# Nanobody binding to a CopC domain-containing protein

The binder covers a patch of strands and methionine-rich loops on a CopC domain-containing protein from Alphaproteobacteria. All structures and outcomes here are computed predictions, untested by experiment.

Target sequence: MSLINSPFDLRIPAAALLLSLGLVSPAFAQANLVSATPAVNGMAMPAPTELRLKFSEGIELKFTKVKVTGPGKKAIETGPAKLDPSDNTLLIVPLTAPLPDGIYTVDWQAVSIDGHKTKGSYGFDSMQ

Starting nanobody: QVQLQQSGGGLVQAGGSLRLSCAASGRPSRSFVNGWFRQAPGKEREFVGGIENIGGTTTYADSVRGRFTISRDDAKATVYLQMNSLKPEDTAVYYCATLRAGFDMAKNDDLDIWGQGTQVTVSS

The predicted pose of the binder on its target:
């Protein structure tokens, strides 16, 4: 291929072709929220006993944060988050008490095993 | 204890319009209905359109986009499917549903609630 020597090498506009390889960077080894239980902007009936957040990549539990806010902007206490033992993309957040009827907001922050930080927010409507 | 009561439907000529209703009853009067499906004779049940429970964002199958519209009246715990420019291919039994896992039929849940079905027949 391009093993032609120095005169052609010195005038390689093909450096632009080689630079184009650098333009295709896989920008996204990020842990995006793919789905949840209760569903993103969906409903729950009966009220859930835990939240399940499924990510596009494996995540680092120790850097994960989940905040749940209920009706009246009341903070909802959760148990310790954990990963599914067989699936490091599945975050499980136990709920320590039954949820009153109403709309909940879940604010999450995650770090992929590649070290990339992501965050997001979603809601669900719960009825016991 | 929550039940879904469907109404509307019937026979209409091609190009016509119908409006289907799906009313929730039983518990508090807030509707959790979030999806519409249909099943034509000899075919699998298919997604028609959905409405997110939070925010009300709607999504439609390609075959009905631009012709069908979902709306919700929370005070009446009722979700509607407005069907315009009907085609013979729209002939089916239509179902409303309260789906816990979203609109993907492959993720059916035993706790999902389905309406009884409403026949829509579009003649040429």
């Amino acid at each position: 291929m391009s093993l032609i020597n120095s005169p052609f090498d010195l005038r390689i506009p093909a450096a632009a072709l080689l630079l184009s390889l650098g333009l295709v960077s896989p920008a996204f080894a990020q842990a995006n929220l793919v789905s949840a239980t209760p569903a993103v902007n969906g409903m729950a009936m009966p009220a859930p006993t835990e939240l399940r957040l499924k990510f596009s990549e494996g995540i680092e539990l120790k850097f994960t944060k989940v905040k749940v806010t209920g009706p009246g902007k009341k903070a909802i206490e959760t148990g310790p988050a954990k990963l599914d033992p067989s699936d490091n993309t599945l975050l499980i957040v136990p709920l320590t008490a039954p949820l009153p009827d109403g709309i909940y907001t879940v604010d999450w922050q995650a770090v992929s095993i590649d070290g990339h930080k992501t965050k997001g927010s979603y809601g669900f409507d719960s009825m016991q | 204890q929550v039940q879904l009561q469907q109404s509307g439907g019937g026979l209409v000529q091609a190009g016509g319009s119908l409006r289907l209703s799906c009313a929730a009853s039983g518990r508090p009067s807030r509707s959790f209905v979030n999806g519409w499906f249909r099943q034509a004779p000899g075919k699998e049940r298919e997604f028609v359109g959905g409405i997110e429970n939070i925010g009300g964002t709607t999504t439609y199958a390609d075959s009905v986009r631009g012709r069908f519209t979902i709306s919700r009246d929370d005070a009446k715990a009722t979700v509607y499917l407005q069907m315009n420019s009907l085609k013979p291919e729209d002939t089916a039994v239509y179902y409303c549903a309260t789906l816990r896992a979203g609109f993907d039929m492959a993720k059916n849940d035993d706790l999902d609630i389905w309406g009884q079905g409403t026949q829509v027949t579009v003649s040429s």

Numbering is sequential along each chain, not by an antibody scheme. In the binder's CDR1 loop, F32 lies against target M43, M45 and M127, while R30 forms a salt bridge with target D125. In CDR2, N53 and I54 make backbone-to-backbone hydrogen bonds with target N41. Each variant is made from, and compared with, the parent sequence, meaning the best binder so far.

## 1. R27I and F32L

Modelled in complex with the target, the R27I/F32L variant is seemingly a weaker binder. I27 loses arginine's packing against target M127 and its hydrogen bond to the target Q128 backbone. L32 keeps target M43 and M127 but gives up M45, D125 and S126. Either mutation could be responsible.

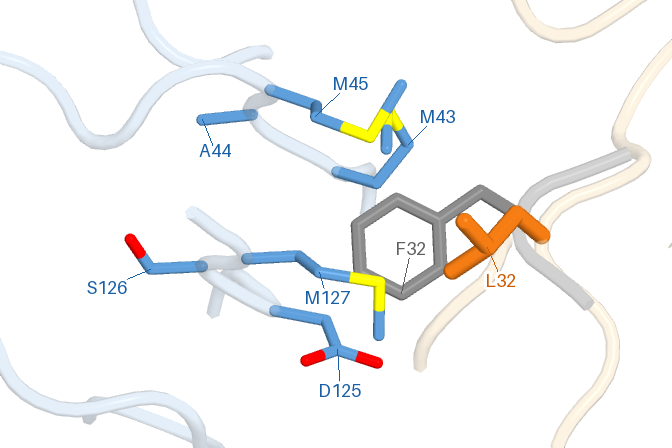
F32L, with the old side chain in gray, the new one in orange and target residues, including M43, M45 and M127, in blue. The close-ups each come from a single predicted structure, whose polar contacts are dashed; the description keeps to bonds found in a majority of the models.

## 2. N53P

The interaction between the target and the N53P variant is predicted to suffer greatly. N53 hydrogen-bonds to the backbones of target N41 and M43, whereas proline retains only contact with target G42, and the binder shifts. Proline has neither a backbone NH nor a polar side chain, which probably explains the loss.

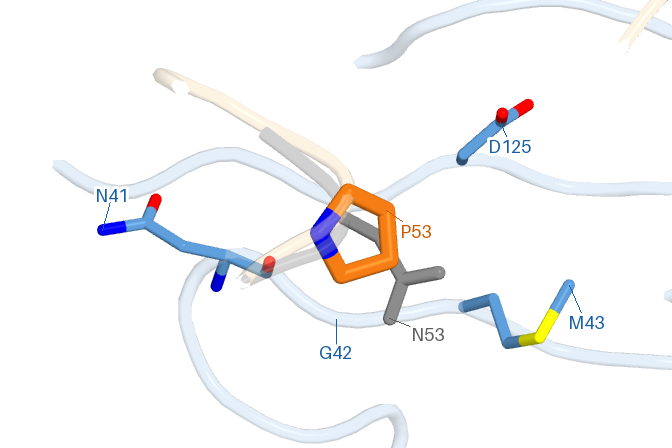
N53P beside target N41, G42 and M43.

## 3. F32K and I54V

The F32K/I54V variant is expected to bind far less tightly than the parent sequence. It cannot be placed reliably on the target, so its contacts are unknown. A charged lysine plausibly suits the target's methionines poorly, but this variant does not separate the two mutations.

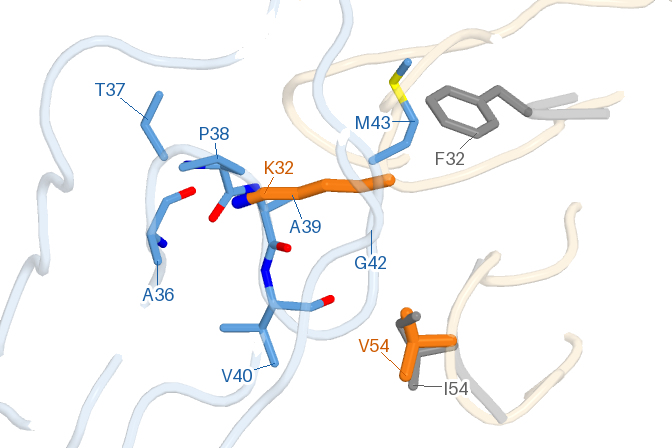
F32K and I54V laid onto the parent's pose, with target residues including V40, G42 and M43.

## 4. N53Y

The N53Y variant is modelled as a much weaker binder, with no dependable binding position. Tyrosine may be too bulky to sit against target N41, G42 and M43, where the small asparagine makes its hydrogen bonds.

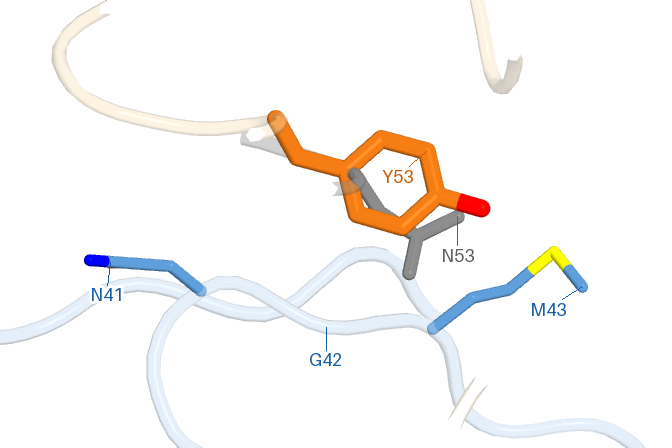
N53Y with target N41, G42 and M43.

## 5. I54L and R100K

With I54L and R100K, the predicted interaction suffers badly. L54 keeps the backbone bond to target N41 but trades target D125 for G123, and binder F32 also loses target D125. R100 only grazes target A39, M43 and M45, and K100 grazes just M43. Leucine's different branching may fit the strands less well, although its effect is not isolated.

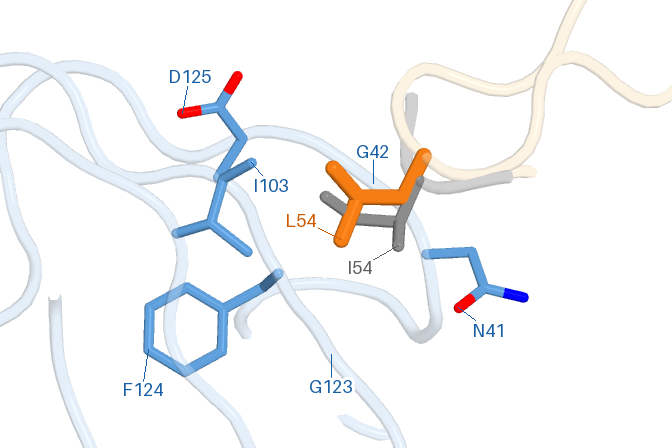
I54L among target N41, I103, G123, F124 and D125.

## 6. E52Q and I54T

The E52Q/I54T variant should, by prediction, bind far less tightly than the parent sequence. No reliable complex emerges. E52Q removes a charge beside target N41, while I54T puts a hydroxyl where isoleucine meets the nonpolar target I103 and F124. Either change could matter.

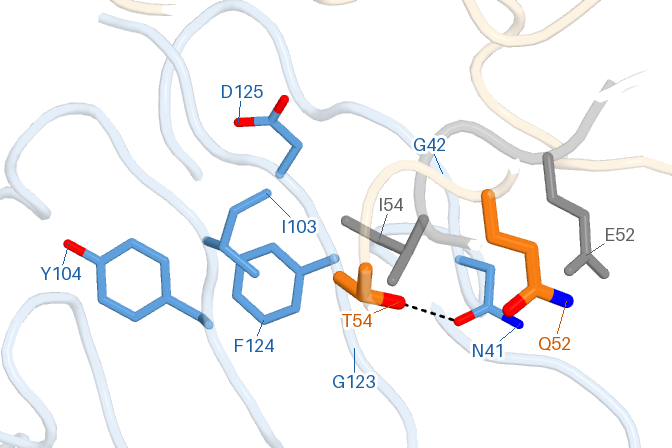
E52Q and I54T with target N41, I103 and F124.

## 7. I54L and G102N

In the modelled complex, the I54L/G102N variant appears to be a much weaker binder. L54 again exchanges target D125 for G123, and binder position 102 brushes target T37 instead of A39. The binder moves, separating its P28 from target M127 and its F32 from target D125. The repeated pattern casts suspicion on leucine, though both L54 variants carry a second mutation.

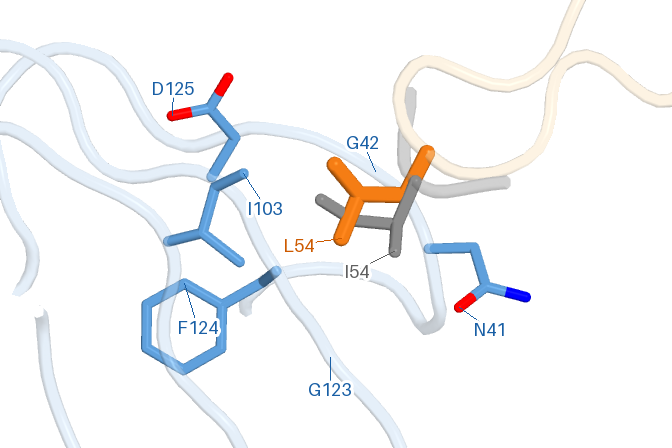
I54L near target N41, I103, G123 and D125.

## 8. R27N

The computed interaction between the target and the R27N variant suffers. Arginine reaches target M127 and Q128, but the shorter asparagine makes no lasting contact. Binder P28 and F32 also lose target M127 and D125, respectively, suggesting that R27 helps position CDR1 in this parent.

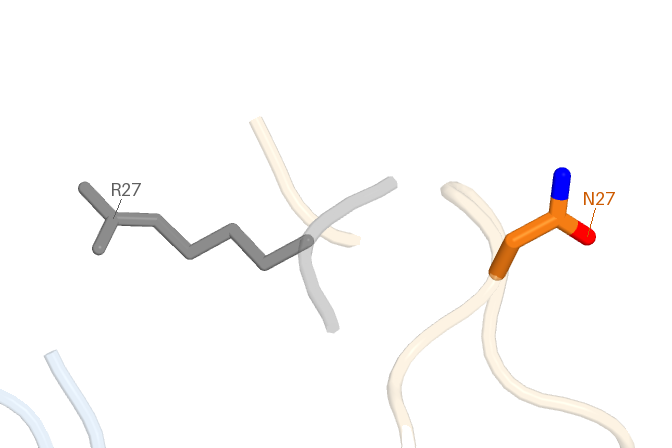
R27N, with the old binder laid onto the new pose and no target residue close enough to draw.

## 9. R30W and R100V

The R30W/R100V variant is expected to bind much less tightly than the parent sequence, and its placement is uncertain. Tryptophan cannot replace R30's salt bridge to target D125. That seems a likelier cause than losing R100's glancing contacts, but the two are not separated.

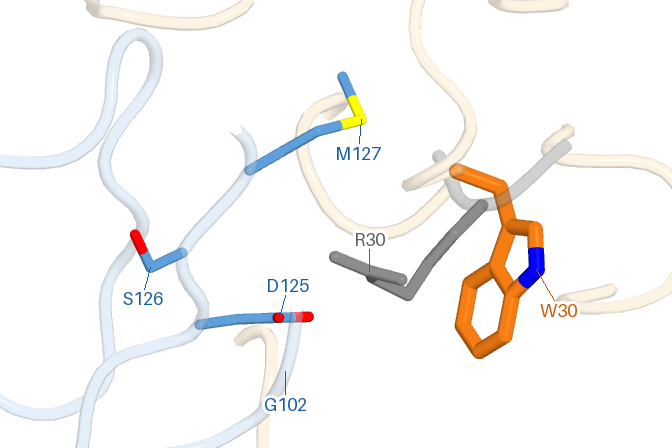
R30W laid onto the parent's pose, near target D125, S126 and M127.

## 10. R30Y and I54T

Modelling makes the R30Y/I54T variant a far weaker binder, without a trustworthy arrangement on the target. Tyrosine removes the charge that pairs with target D125, and threonine adds polarity at the position facing target I103 and F124. Both may contribute.

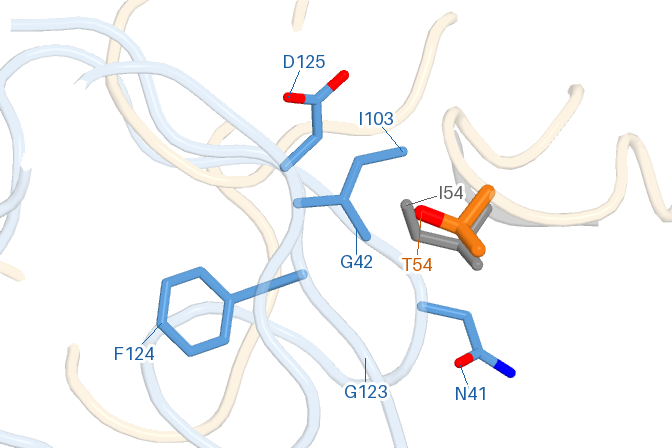
I54T laid onto the parent's pose, with target I103, F124 and D125.

## 11. I54V

The predicted interaction between the target and the I54V variant benefits. Valine keeps the backbone bond to target N41 and the packing against target N41, I103, F124 and D125, and adds G123. It is nonpolar and β-branched like isoleucine but one carbon smaller, which may let CDR2 sit closer to the strands. This also points to F32K as the likely problem in variant 3. I54V is carried forward into the parent sequence.

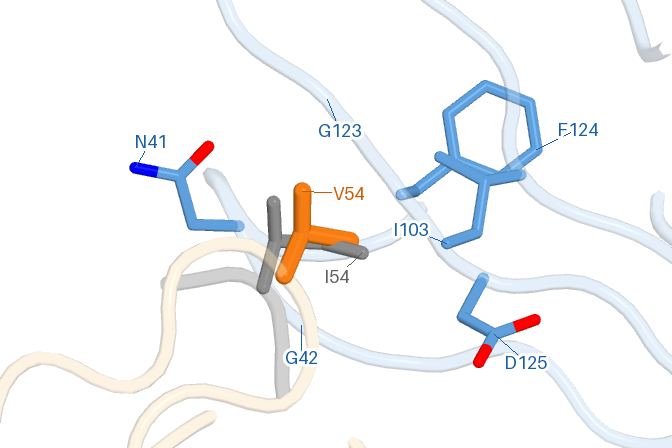
I54V among target N41, I103, G123, F124 and D125.

## 12. S29G and L99Y

The S29G/L99Y variant is predicted to bind far less tightly than the new parent sequence. G29 loses serine's faint contact with target M127, while Y99, like leucine, only skims target M43. The binder shifts: F32 loses target M45 and D125, and E52 loses a hydrogen bond to target N41. New contacts from binder R27, R30 and N53 apparently do not compensate. Both mutated sites are peripheral, so the effect may come through loop shape.

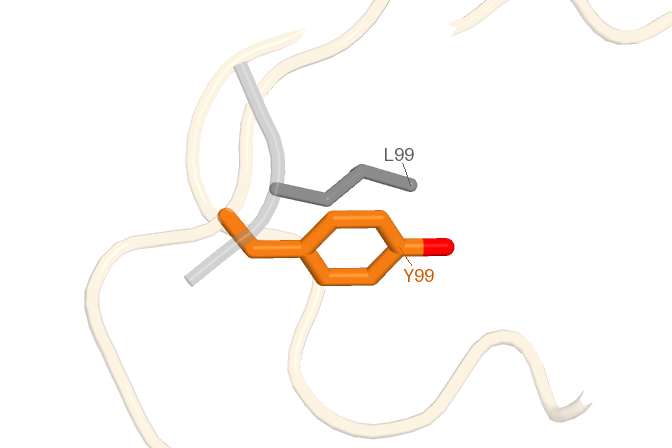
L99Y, with no target residue near enough to draw.

## 13. V54G

The modelled V54G variant is seemingly a much weaker binder and finds no reliable seat on the target. Glycine removes the side chain lying against target I103 and F124 and makes the backbone more flexible. Position 54 appears to need some nonpolar bulk.

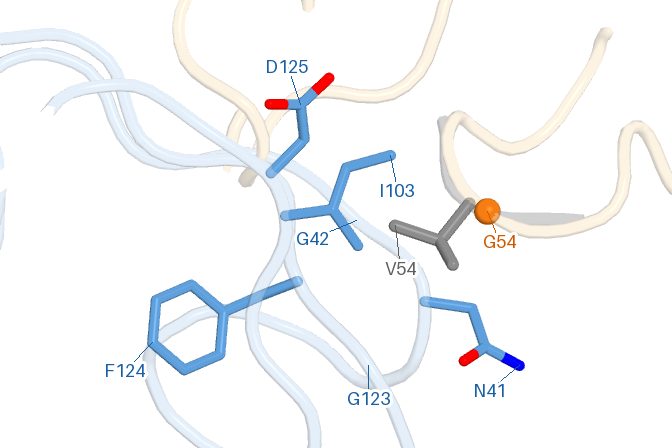
V54G laid onto the parent's pose, with target N41, I103 and F124.

## 14. R30Y and G102D

With R30Y and G102D, the computed interaction suffers severely, and no credible complex results. G102 has no stable target contact, whereas R30 pairs with target D125. Every variant lacking R30 fares poorly, which suggests that the salt bridge matters, although each carries another mutation.

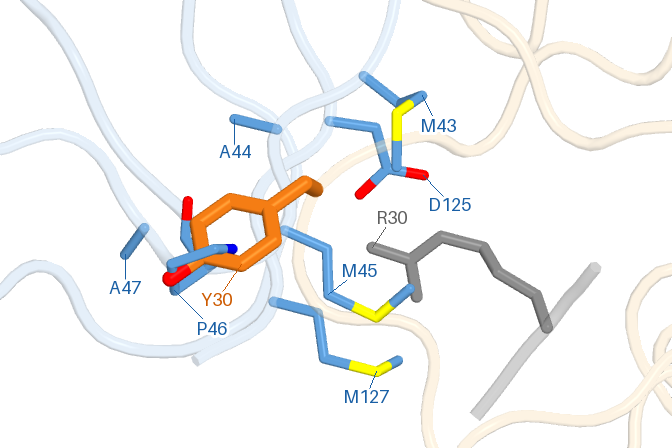
R30Y laid onto the parent's pose, with target M45, D125 and M127.

## 15. R27A and F32L

The R27A/F32L variant is expected to bind more tightly than the parent sequence. A27 gives up the salt bridge that R27 makes with target D101 in this parent. L32 keeps phenylalanine's contacts with target M43, M45, D125 and M127. Binder R30 and N53 gain hydrogen bonds to the backbones of target S126 and M43, respectively, while E52 loses its bond to target N41.

Leucine covers more of the patch than in variant 1, so its fit may depend on binder positions 27 and 54. Neither mutation can be credited alone, and both are carried forward.

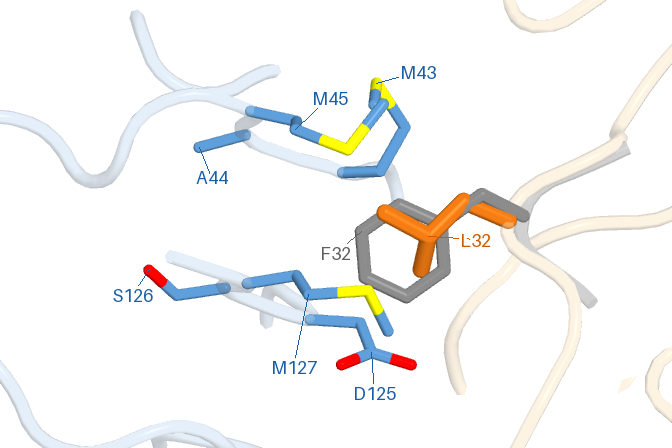
F32L among target M43, M45, D125 and M127.

## 16. R100I

Modelled with the target, the R100I variant looks a far weaker binder. R100 rests against target M43 in this parent, while isoleucine meets target M45 instead. The binder moves, and its L32 loses target D125. Arginine's long, flexible chain may support an orientation that a short, branched one cannot.

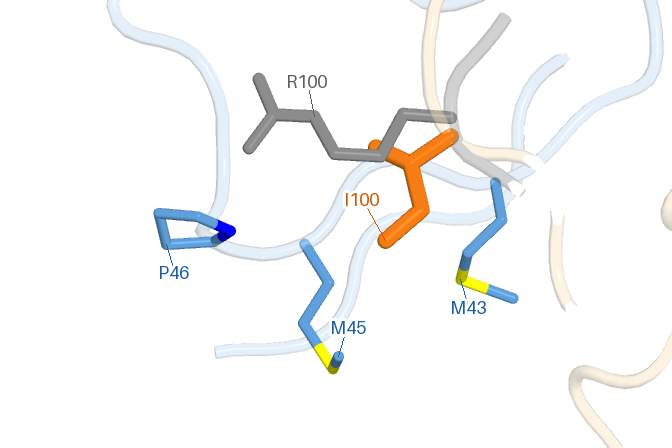
R100I beside target M43, M45 and P46.

## 17. E52D and L99S

The interaction between the target and the E52D/L99S variant is predicted to suffer greatly. D52 still contacts target N41 and S99 still grazes target M43, so the local contacts do not explain the result. The binder shifts, however: P28 loses target M127, L32 loses target D125, and N53 loses its hydrogen bond to target M43.

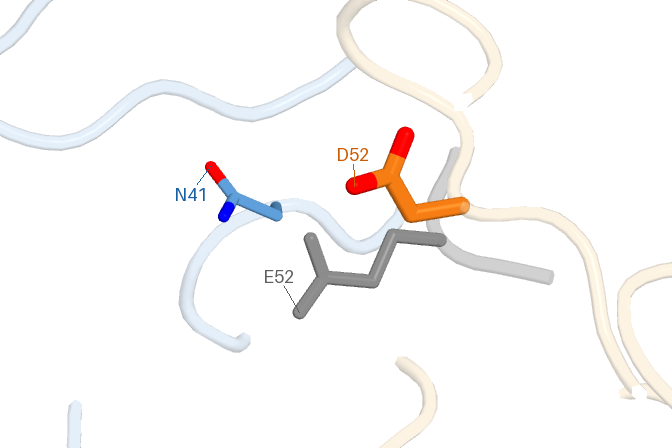
E52D beside target N41.

## The best design

Variant 15, carrying R27A, F32L and I54V, is the best overall. Its interface is modelled with confidence, and it is predicted to bind far better than the starting nanobody.

Final sequence: QVQLQQSGGGLVQAGGSLRLSCAASGAPSRSLVNGWFRQAPGKEREFVGGIENVGGTTTYADSVRGRFTISRDDAKATVYLQMNSLKPEDTAVYYCATLRAGFDMAKNDDLDIWGQGTQVTVSS

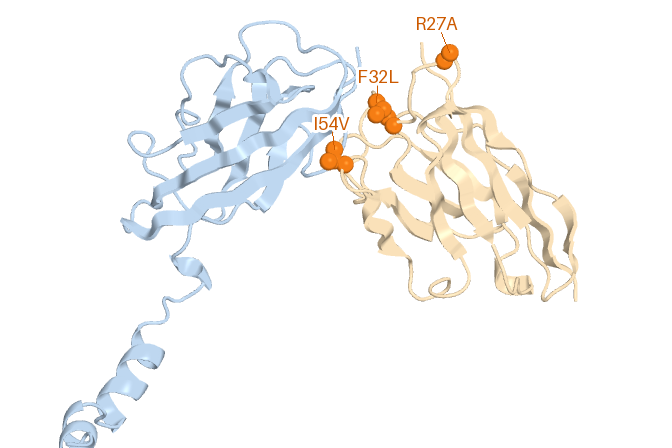
The whole final complex, with the target in pale blue, the binder in pale orange and the side chains changed by R27A, F32L and I54V as orange spheres.

## What this target wants from a binder

The predictions favor an interface carried by binder positions 30, 32, 53 and 54. In CDR1, they favor arginine at 30, pairing with target D125, and a hydrophobic side chain at 32 among target M43, M45 and M127. Phenylalanine serves there, as does leucine alongside A27 and V54. Contact between position 32 and target D125 is a useful sign, since it is lost in every variant that can be placed on the target but is predicted to bind more weakly.

In CDR2, the predictions favor asparagine at 53 for hydrogen bonds to the target's loop backbone, and a small, nonpolar, β-branched residue at 54, preferably valine, against target I103, G123 and F124. In CDR3, they prefer arginine at 100, beside target M43.

Single mutations argue against proline or tyrosine at binder position 53, glycine at 54, isoleucine at 100 and, in the starting design, asparagine at 27. Paired mutations argue less firmly against aromatics at 30, lysine at 32, and leucine or threonine at 54. Binder positions 29, 52, 99 and 102 also call for caution, because every variant that alters them is predicted to bind far more weakly despite their limited contact with the target.